A glutamate projects from a helix of the DUF6894 domain-containing protein of Bradyrhizobium, the target of this nanobody. The rest of the site combines hydrophobic side chains with a loop rich in aspartates. All structures and binding effects described here are computed predictions, not experimental measurements.

Target sequence: MPLYHFDIHHDGGVVIDDDGIDVVDVGAAETLALETLGQAILDDARNRRTGLTKIEVRDDEGRVVASACATVSLERLLLSED

Starting nanobody: EVQLVESGGGLVQPGGSLRLSCAASGRISFVIQMAWYRQAPGKGRELVAGIYASDRKVYADSVKGRFTISRDNAKNTLYLQMNSLRPEDTAVYYCAAKSLNYDDDDGYSPYYQYYWGQGTLVTVSS

Here is the predicted structure of the unmutated complex.
Amino acid sequence: MPLYHFDIHHDGGVVIDDDGIDVVDVGAAETLALETLGQAILDDARNRRTGLTKIEVRDDEGRVVASACATVSLERLLLSED
Amino acid sequence: EVQLVESGGGLVQPGGSLRLSCAASGRISFVIQMAWYRQAPGKGRELVAGIYASDRKVYADSVKGRFTISRDNAKNTLYLQMNSLRPEDTAVYYCAAKSLNYDDDDGYSPYYQYYWGQGTLVTVSS
């Protein structure tokens, strides 16, 4: 069962996935990266954090084989004039 | 302070069925995956089945079609239904979870947390 590591890059730093997780194949790792990204940006939104969040998938040789990213932005806009 | 406790292992004849349970003793924040692993004597630990936060499921080829992973969020419990058991399924089965947690002491400080149960023995023998 292949082992992949899911590092999280965000404006506050990098969260290194030292232990990794076994998945059935690289496709499953890519899907997990997308799901992990969704949970991370949901937490960012709950804490009103904006910016780029990226999940890098590393194989057990340390090579980055995939990445998934999203940007959260919030702009306060003026109300329309009458 | 979160503990995973497996139960439901035992001795069963080939072709039989068992249902494993894994109860979590507390709240786990963002659960990325919960999984069942197994380790036969003298062999490495291998993934048997996993379930993601989205409820998407994966299975090792050796158990596909025979085992079903599920969870009950209300009971904080992970299950593995094992059907058509074979002697080669004999192993200690471990419940595992991986989560993304946040330290709230010094602001935003995310980190990964891994949880492993102590295991439950499944023996398939006539």

Numbering runs sequentially along each chain, without an antibody scheme. At the start, the binder's CDR2 meets that glutamate, target E35, while CDR3 lies along target D17 and D19 and framework Y37 and L47 cover target D22. Each trial mutates the reference, the best design so far, and is compared with it.

## Trial 1: F30Y and Y108E

Binder F30 rests on target D43, while Y108 touches target H10 and R49 and hydrogen-bonds to D44. The change to F30Y and Y108E seems to do nothing to predicted binding, and is not kept. Y30 lies against target Q39, and E108 only grazes R49, suggesting that the contacts of Y108 are dispensable.

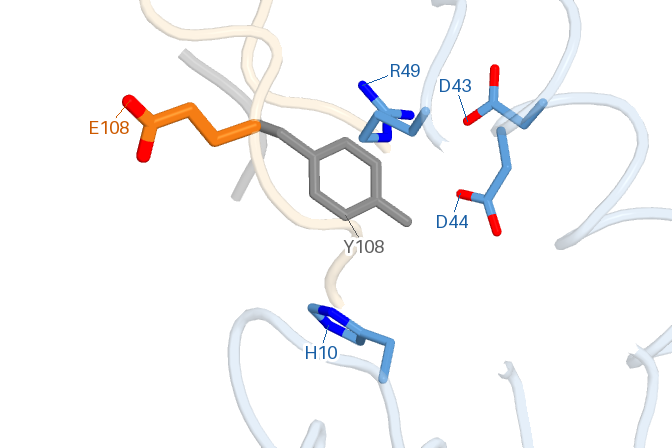
Y108E near target H10, D43, D44 and R49, with the old side chain gray, the new one orange and target residues blue. Only one of the repeated predictions is pictured each time, with dashes for its possible hydrogen bonds; only those that persist from model to model count as bonds in the text.

## Trial 2: S54Y and R56E

Binder S54 hydrogen-bonds to target E35, and R56 forms a salt bridge with it while touching T31. With S54Y and R56E, predicted binding holds, and the reference stands. Y54 leans on target E35, and E56 brings a like charge close to it. Either the salt bridge is worth little or the new packing offsets its loss.

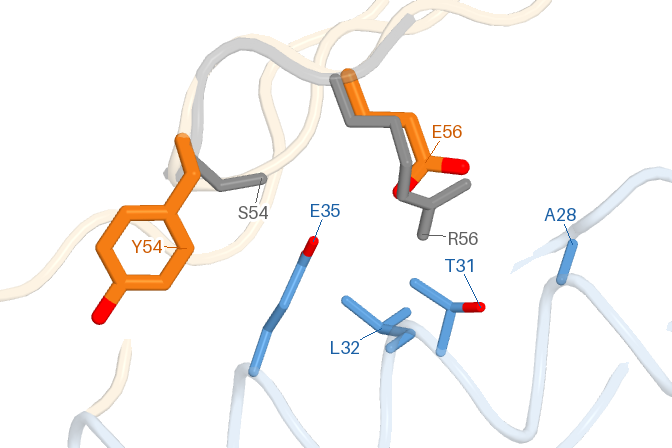
R56E and S54Y beside target A28, T31, L32 and E35.

## Trial 3: I32V and P110R

Binder I32 contacts target L32, and P110 sits against target H10 and V15. With I32V and P110R, the binder is predicted to bind more strongly, and becomes the reference. V32 makes only light contact. R110, although near target R49, forms a salt bridge with D44 and a hydrogen bond to the A40 backbone. These may explain the gain, but neither mutation is tested alone.

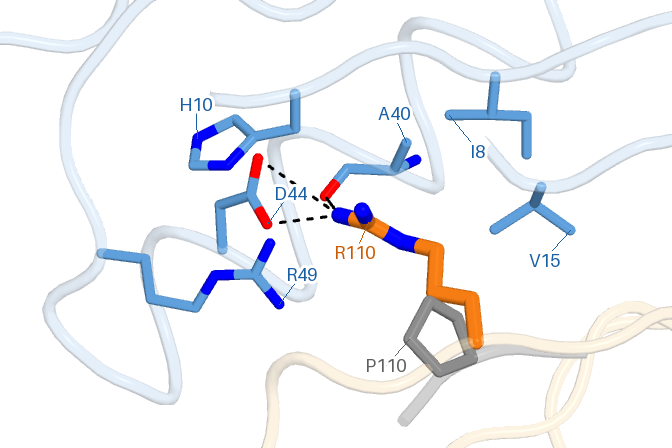
P110R among target H10, V15, A40, D44 and R49.

## Trial 4: Q33M and V58F

Binder Q33 lies against target I21, and V58 against target V24. In this binder, Q33M and V58F do not appreciably alter predicted binding, and are dropped. Each new side chain keeps the same partner, while binder R56 loses its salt bridge to target E35. The added hydrophobic bulk apparently brings no net benefit.

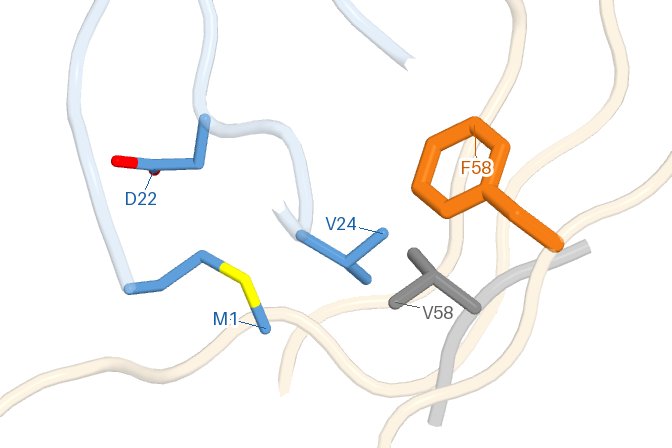
V58F beside target M1, D22 and V24.

## Trial 5: Y102S and Y108M

In CDR3, Y102 hydrogen-bonds to target D43, and Y108 meets target R49 through packing and a backbone hydrogen bond. If you make Y102S and Y108M, predicted binding stays put, as does the reference. S102 has no lasting contact and M108 merely brushes target R49, so neither tyrosine appears essential.

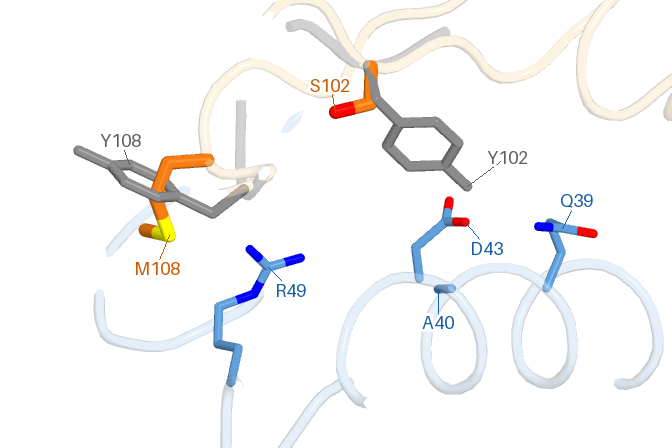
Y102S and Y108M near target Q39, A40, D43 and R49.

## Trial 6: F30L and R110Q

Binder F30 touches target Q39, and R110 bonds to target D44 and the A40 backbone. The change to F30L and R110Q seems to hurt predicted binding, and is rejected. The variant cannot be placed reliably on the target, so contacts offer no explanation; the lost ring, the lost charge or both could be responsible.

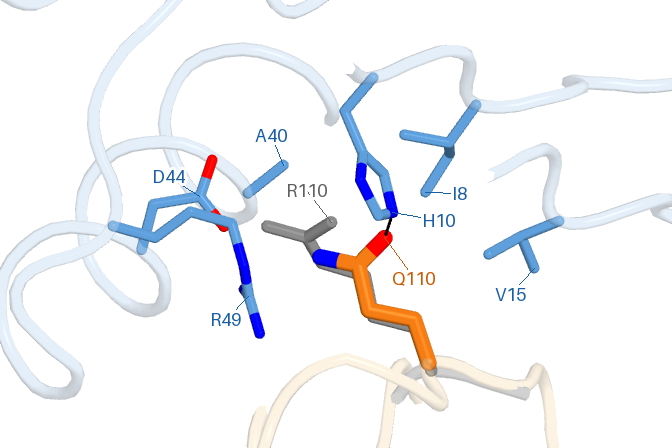
R110Q among target H10, V15, A40, D44 and R49.

## Trial 7: Y108D and Y114R

Binder Y108 contacts target R49, while Y114 only skims target D19 and G20. With Y108D and Y114R, predicted binding improves greatly, and both enter the reference. R114 forms a salt bridge with target D19 and hydrogen-bonds to the G20 backbone, and binder K98 also pairs with D19. D108 just grazes target V14 and V15. Positive charge facing the acidic loop is the likeliest cause, though D108 may contribute.

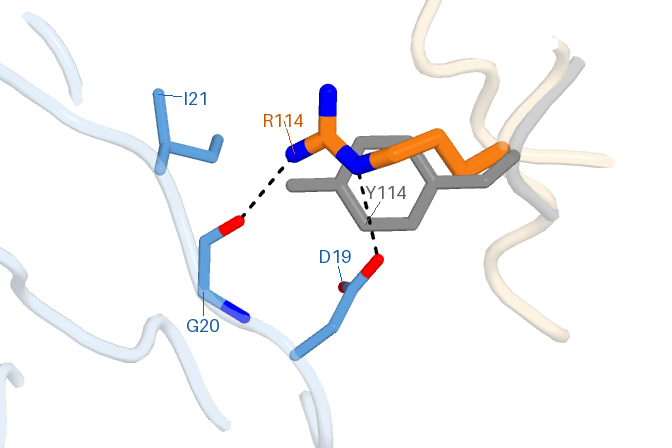
Y114R beside target D19, G20 and I21.

## Trial 8: F30I, S54L and R56S

Binder F30 rests on target Q39, while S54 and R56 hold target E35 by a hydrogen bond and a salt bridge. With F30I, S54L and R56S, the binder is expected to bind more weakly than the reference, which stays. I30 touches target Q39 and D43, L54 lies against E35, and S56 hydrogen-bonds to E35. The lost salt bridge is a doubtful explanation, since trial 2 tolerates its removal.

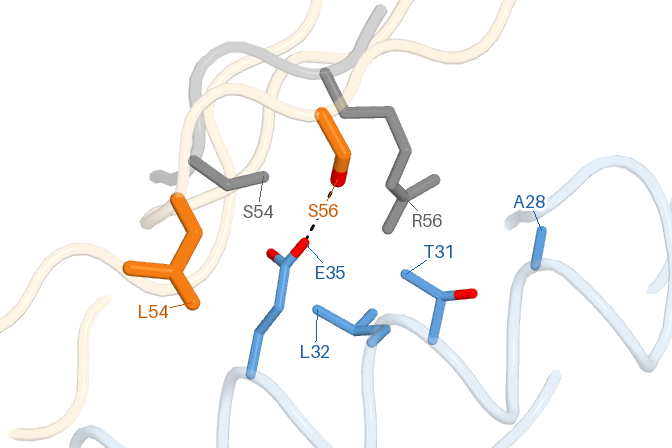
R56S and S54L beside target A28, T31, L32 and E35.

## Trial 9: F30I and V58Q

Binder F30 contacts target Q39, and V58 contacts target V24. In this binder, F30I and V58Q leave modelled binding about the same, and are not adopted. Both positions keep their partners. Target R49 gains bonds to binder G107 and D108 and loses its bond to Y102, apparently an even exchange.

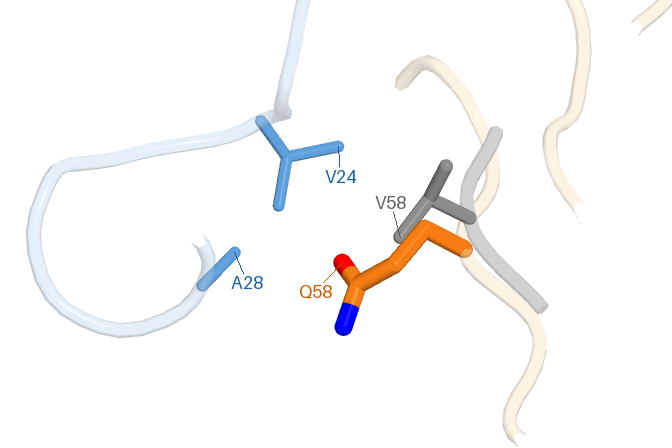
V58Q beside target V24 and A28.

## Trial 10: S54L, R56S and V58Q

In CDR2, S54 and R56 engage target E35, and V58 touches target V24. If you make S54L, R56S and V58Q together, predicted binding goes up, and the variant becomes the reference. The backbones of L54 and S56 now hydrogen-bond to target E35, as does the serine side chain, and Q58 reaches target A28 as well as V24.

Backbone NH groups can cradle a carboxylate without the cost of immobilizing a long side chain, which may explain the gain. Each mutation appears in trial 8 or 9 without benefit, so the effect seems to depend on the combination.

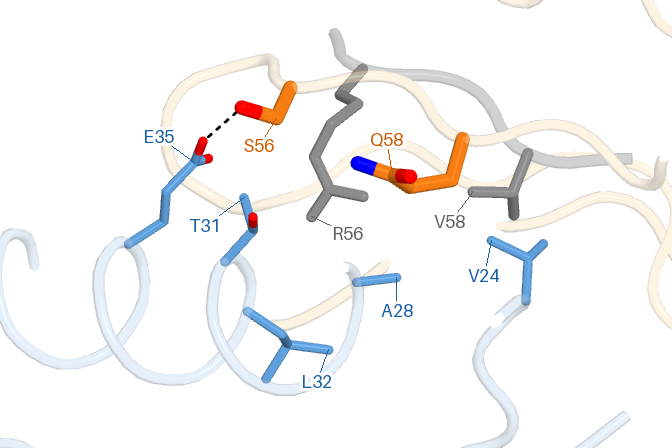
R56S and V58Q near target V24, A28, T31, L32 and E35.

## Trial 11: F30I and D104E

Binder F30 now lies across target T36, Q39 and A40, while D104 has no stable partner. The change to F30I and D104E seems to do nothing to computed binding, and is set aside. I30 retains target Q39 and A40, and E104 remains free. Binder R114 loses its salt bridge to target D19, a caution against giving that bond too much weight.

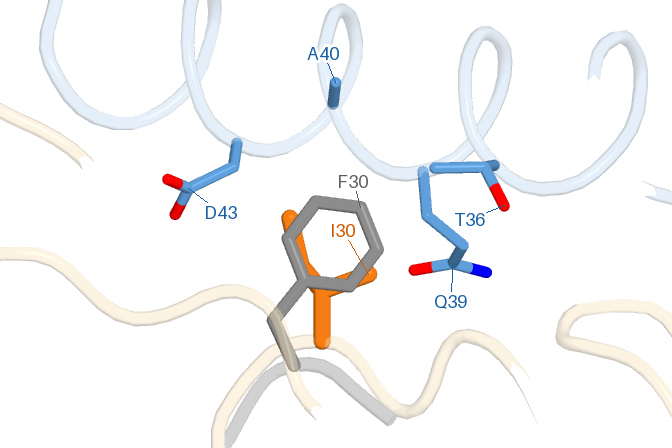
F30I beside target T36, Q39, A40 and D43.

## Trial 12: G107H and Y112E

Binder G107 makes no lasting contact, whereas Y112 hydrogen-bonds to the target's F6 backbone and nestles among I8, V15, I16 and D17. With G107H and Y112E, predicted binding holds, and the reference is unchanged. H107 stays free, and E112 sits near the like charges of target D17, D18 and D19. Binder L100 gains packing against target F6 and D17, but the contacts hardly explain such tolerance.

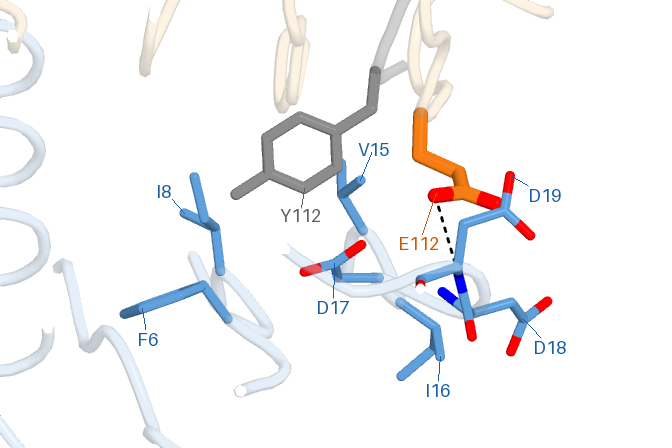
Y112E among target F6, I8, V15, I16, D17, D18 and D19.

## Trial 13: V32Y and K98H

Binder V32 touches target L32. K98 forms a salt bridge with target D17, hydrogen-bonds to the G20 backbone and lies along I21. With V32Y and K98H, the binder is predicted to bind far more weakly, and is discarded. H98, shorter and mostly neutral, retains target I21 but offers D17 only a hydrogen bond. Y32 meets target I21 and T36, and CDR2 contacts shift. Lost charge and added bulk are both plausible causes.

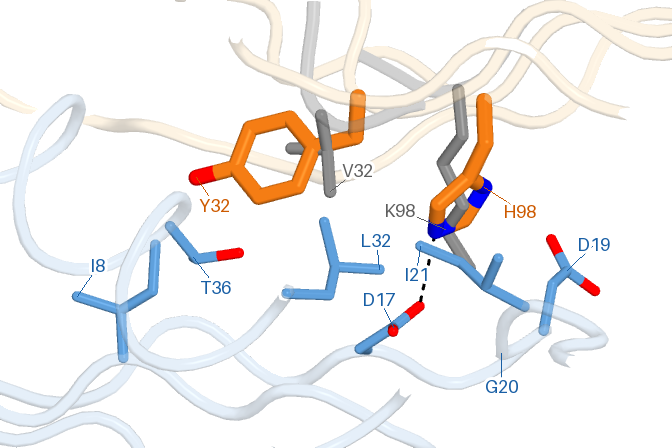
K98H and V32Y near target D17, G20, I21, L32 and T36.

## Trial 14: L54F and Y102Q

Binder L54 meets target E35 with backbone and side chain, and Y102 hydrogen-bonds to target R49. In this binder, L54F and Y102Q have little effect on predicted binding, and are not retained. F54 keeps the backbone bond and extends to target G38 and Q39, while Q102 makes only glancing contacts. The backbone at 54 may matter more than the size of its side chain.

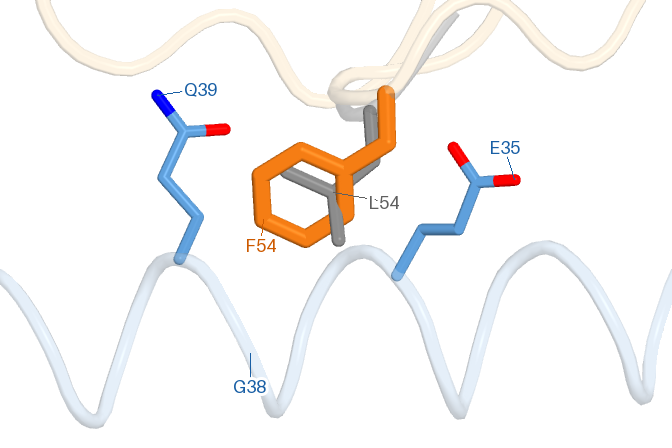
L54F beside target E35, G38 and Q39.

## Trial 15: S56K and R114A

Binder S56 hydrogen-bonds to target E35, and R114 pairs with target D19. If you make S56K and R114A, predicted binding goes down sharply, so the reference stays. K56 rests on target T31, positions 54 and 56 lose their hydrogen bonds to E35, and A114 scarcely reaches D19. Disturbing both acidic patches probably accounts for the drop, in unknown shares.

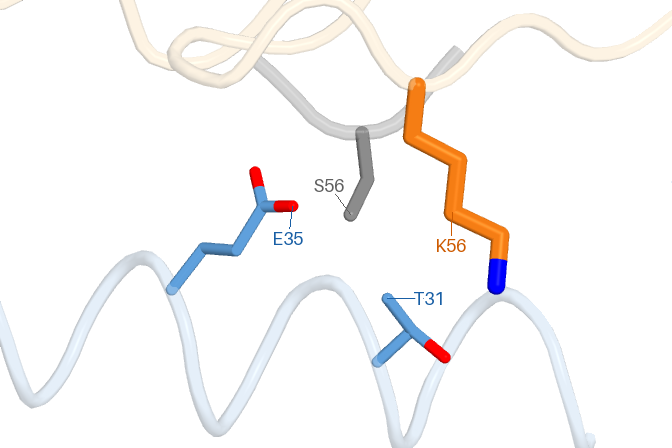
S56K beside target T31 and E35.

## Trial 16: Y52I and Y59S

Binder Y52 hydrogen-bonds to the target's A28 backbone and covers T31, L32 and E35, while Y59 brushes target V24. The change to Y52I and Y59S seems to hurt modelled binding, and is rejected. I52 touches target V23, A28 and L32 without the hydrogen bond, and CDR2 loses some contact with E35. Since S59 remains peripheral, the loss of Y52 is the likelier cause.

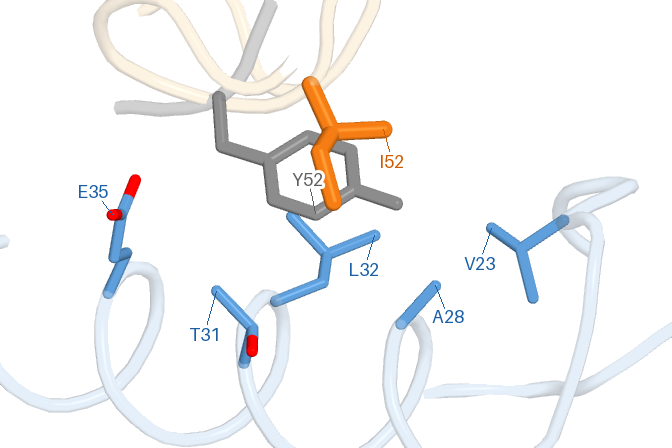
Y52I among target V23, A28, T31, L32 and E35.

## Trial 17: Q33P, Y52F and Q58E

Binder Q33 and Y52 hydrogen-bond to the target backbone at D22 and A28 respectively, and Q58 touches target V24 and A28. With Q33P, Y52F and Q58E, the binder is expected to bind far more weakly than the reference, and is dropped. No dependable structure of the complex emerges. Proline may distort the backbone, phenylalanine lacks the bonding hydroxyl, and glutamate faces an acidic target, but these effects cannot be separated.

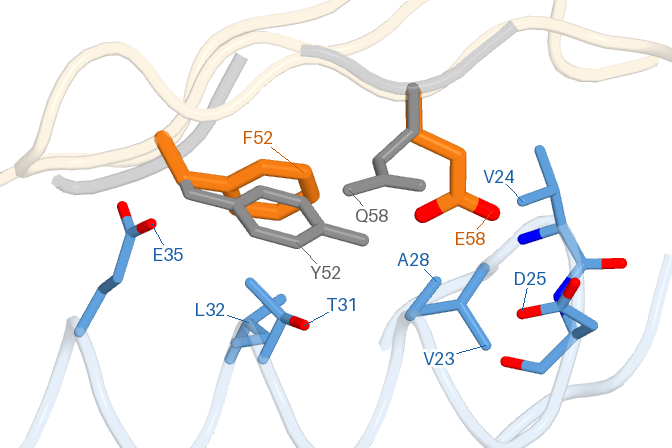
Y52F and Q58E, laid onto the earlier design's pose, near target V24, D25, A28, L32 and E35.

## Trial 18: Y59F, R110P and R114Y

Binder Y59 grazes target V24, R110 lies near target R49, and R114 pairs with target D19. In this binder, Y59F, R110P and R114Y greatly reduce predicted binding, and are not kept. F59 stays marginal, P110 touches target V15, and Y114 hardly meets D19. Removing the arginines probably weakens attraction to the acidic surface, consistent with trials 3 and 7.

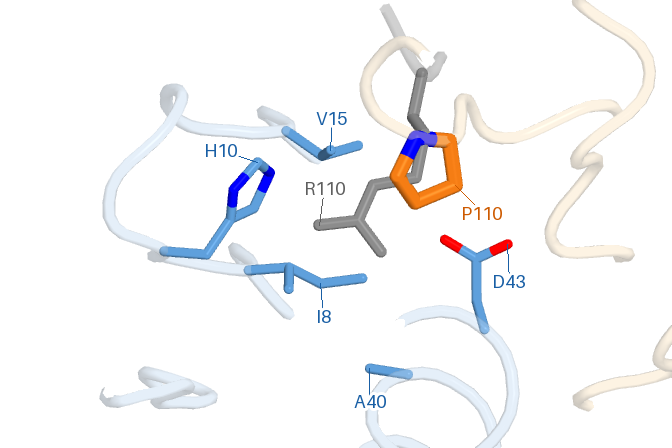
R110P among target I8, H10, V15, A40 and D43.

## The resulting design

The best design is that of trial 10, carrying I32V, S54L, R56S, V58Q, Y108D, P110R and Y114R. It is predicted to bind far better than the starting nanobody, and its interface is modelled with confidence.

Final sequence: EVQLVESGGGLVQPGGSLRLSCAASGRISFVVQMAWYRQAPGKGRELVAGIYALDSKQYADSVKGRFTISRDNAKNTLYLQMNSLRPEDTAVYYCAAKSLNYDDDDGDSRYYQRYWGQGTLVTVSS

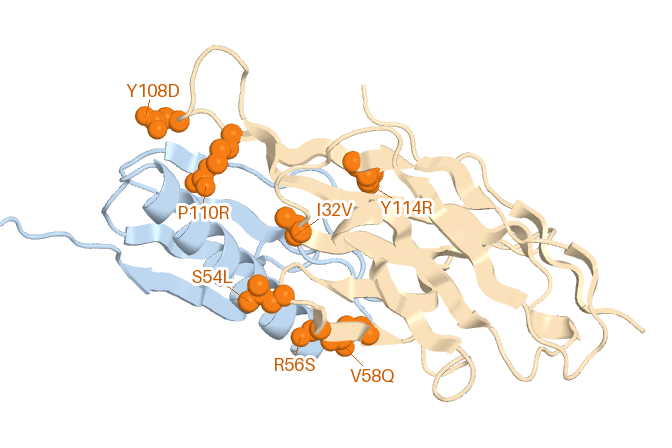
The whole final complex, with the target pale blue, the binder pale orange and side chains that differ from the start as orange spheres.

## What the target wants

The predictions favor long, positive side chains facing the acidic loop, with binder K98 at target D17 and R114 at target D19. Arginine also seems preferred at binder position 110, although its final contacts do not show why. Along the helix, they favor a tyrosine at binder position 52 for packing and hydrogen bonding, and the combination of L54, S56 and Q58, with which the CDR2 backbone holds target E35. Binder Q33, Y37 and L47 complete the interface around target D22, though the last two are untested.

Binder positions 102, 104, 107 and even the well-packed 112 tolerate the substitutions tried. The predictions disfavor removing positive charge at 98, 110 or 114, replacing Y52, and introducing a bulky ring at 32, proline at 33, lysine at 56 or glutamate at 58. Each of these warnings comes from mutations made together, so the cost of any one alone remains an inference.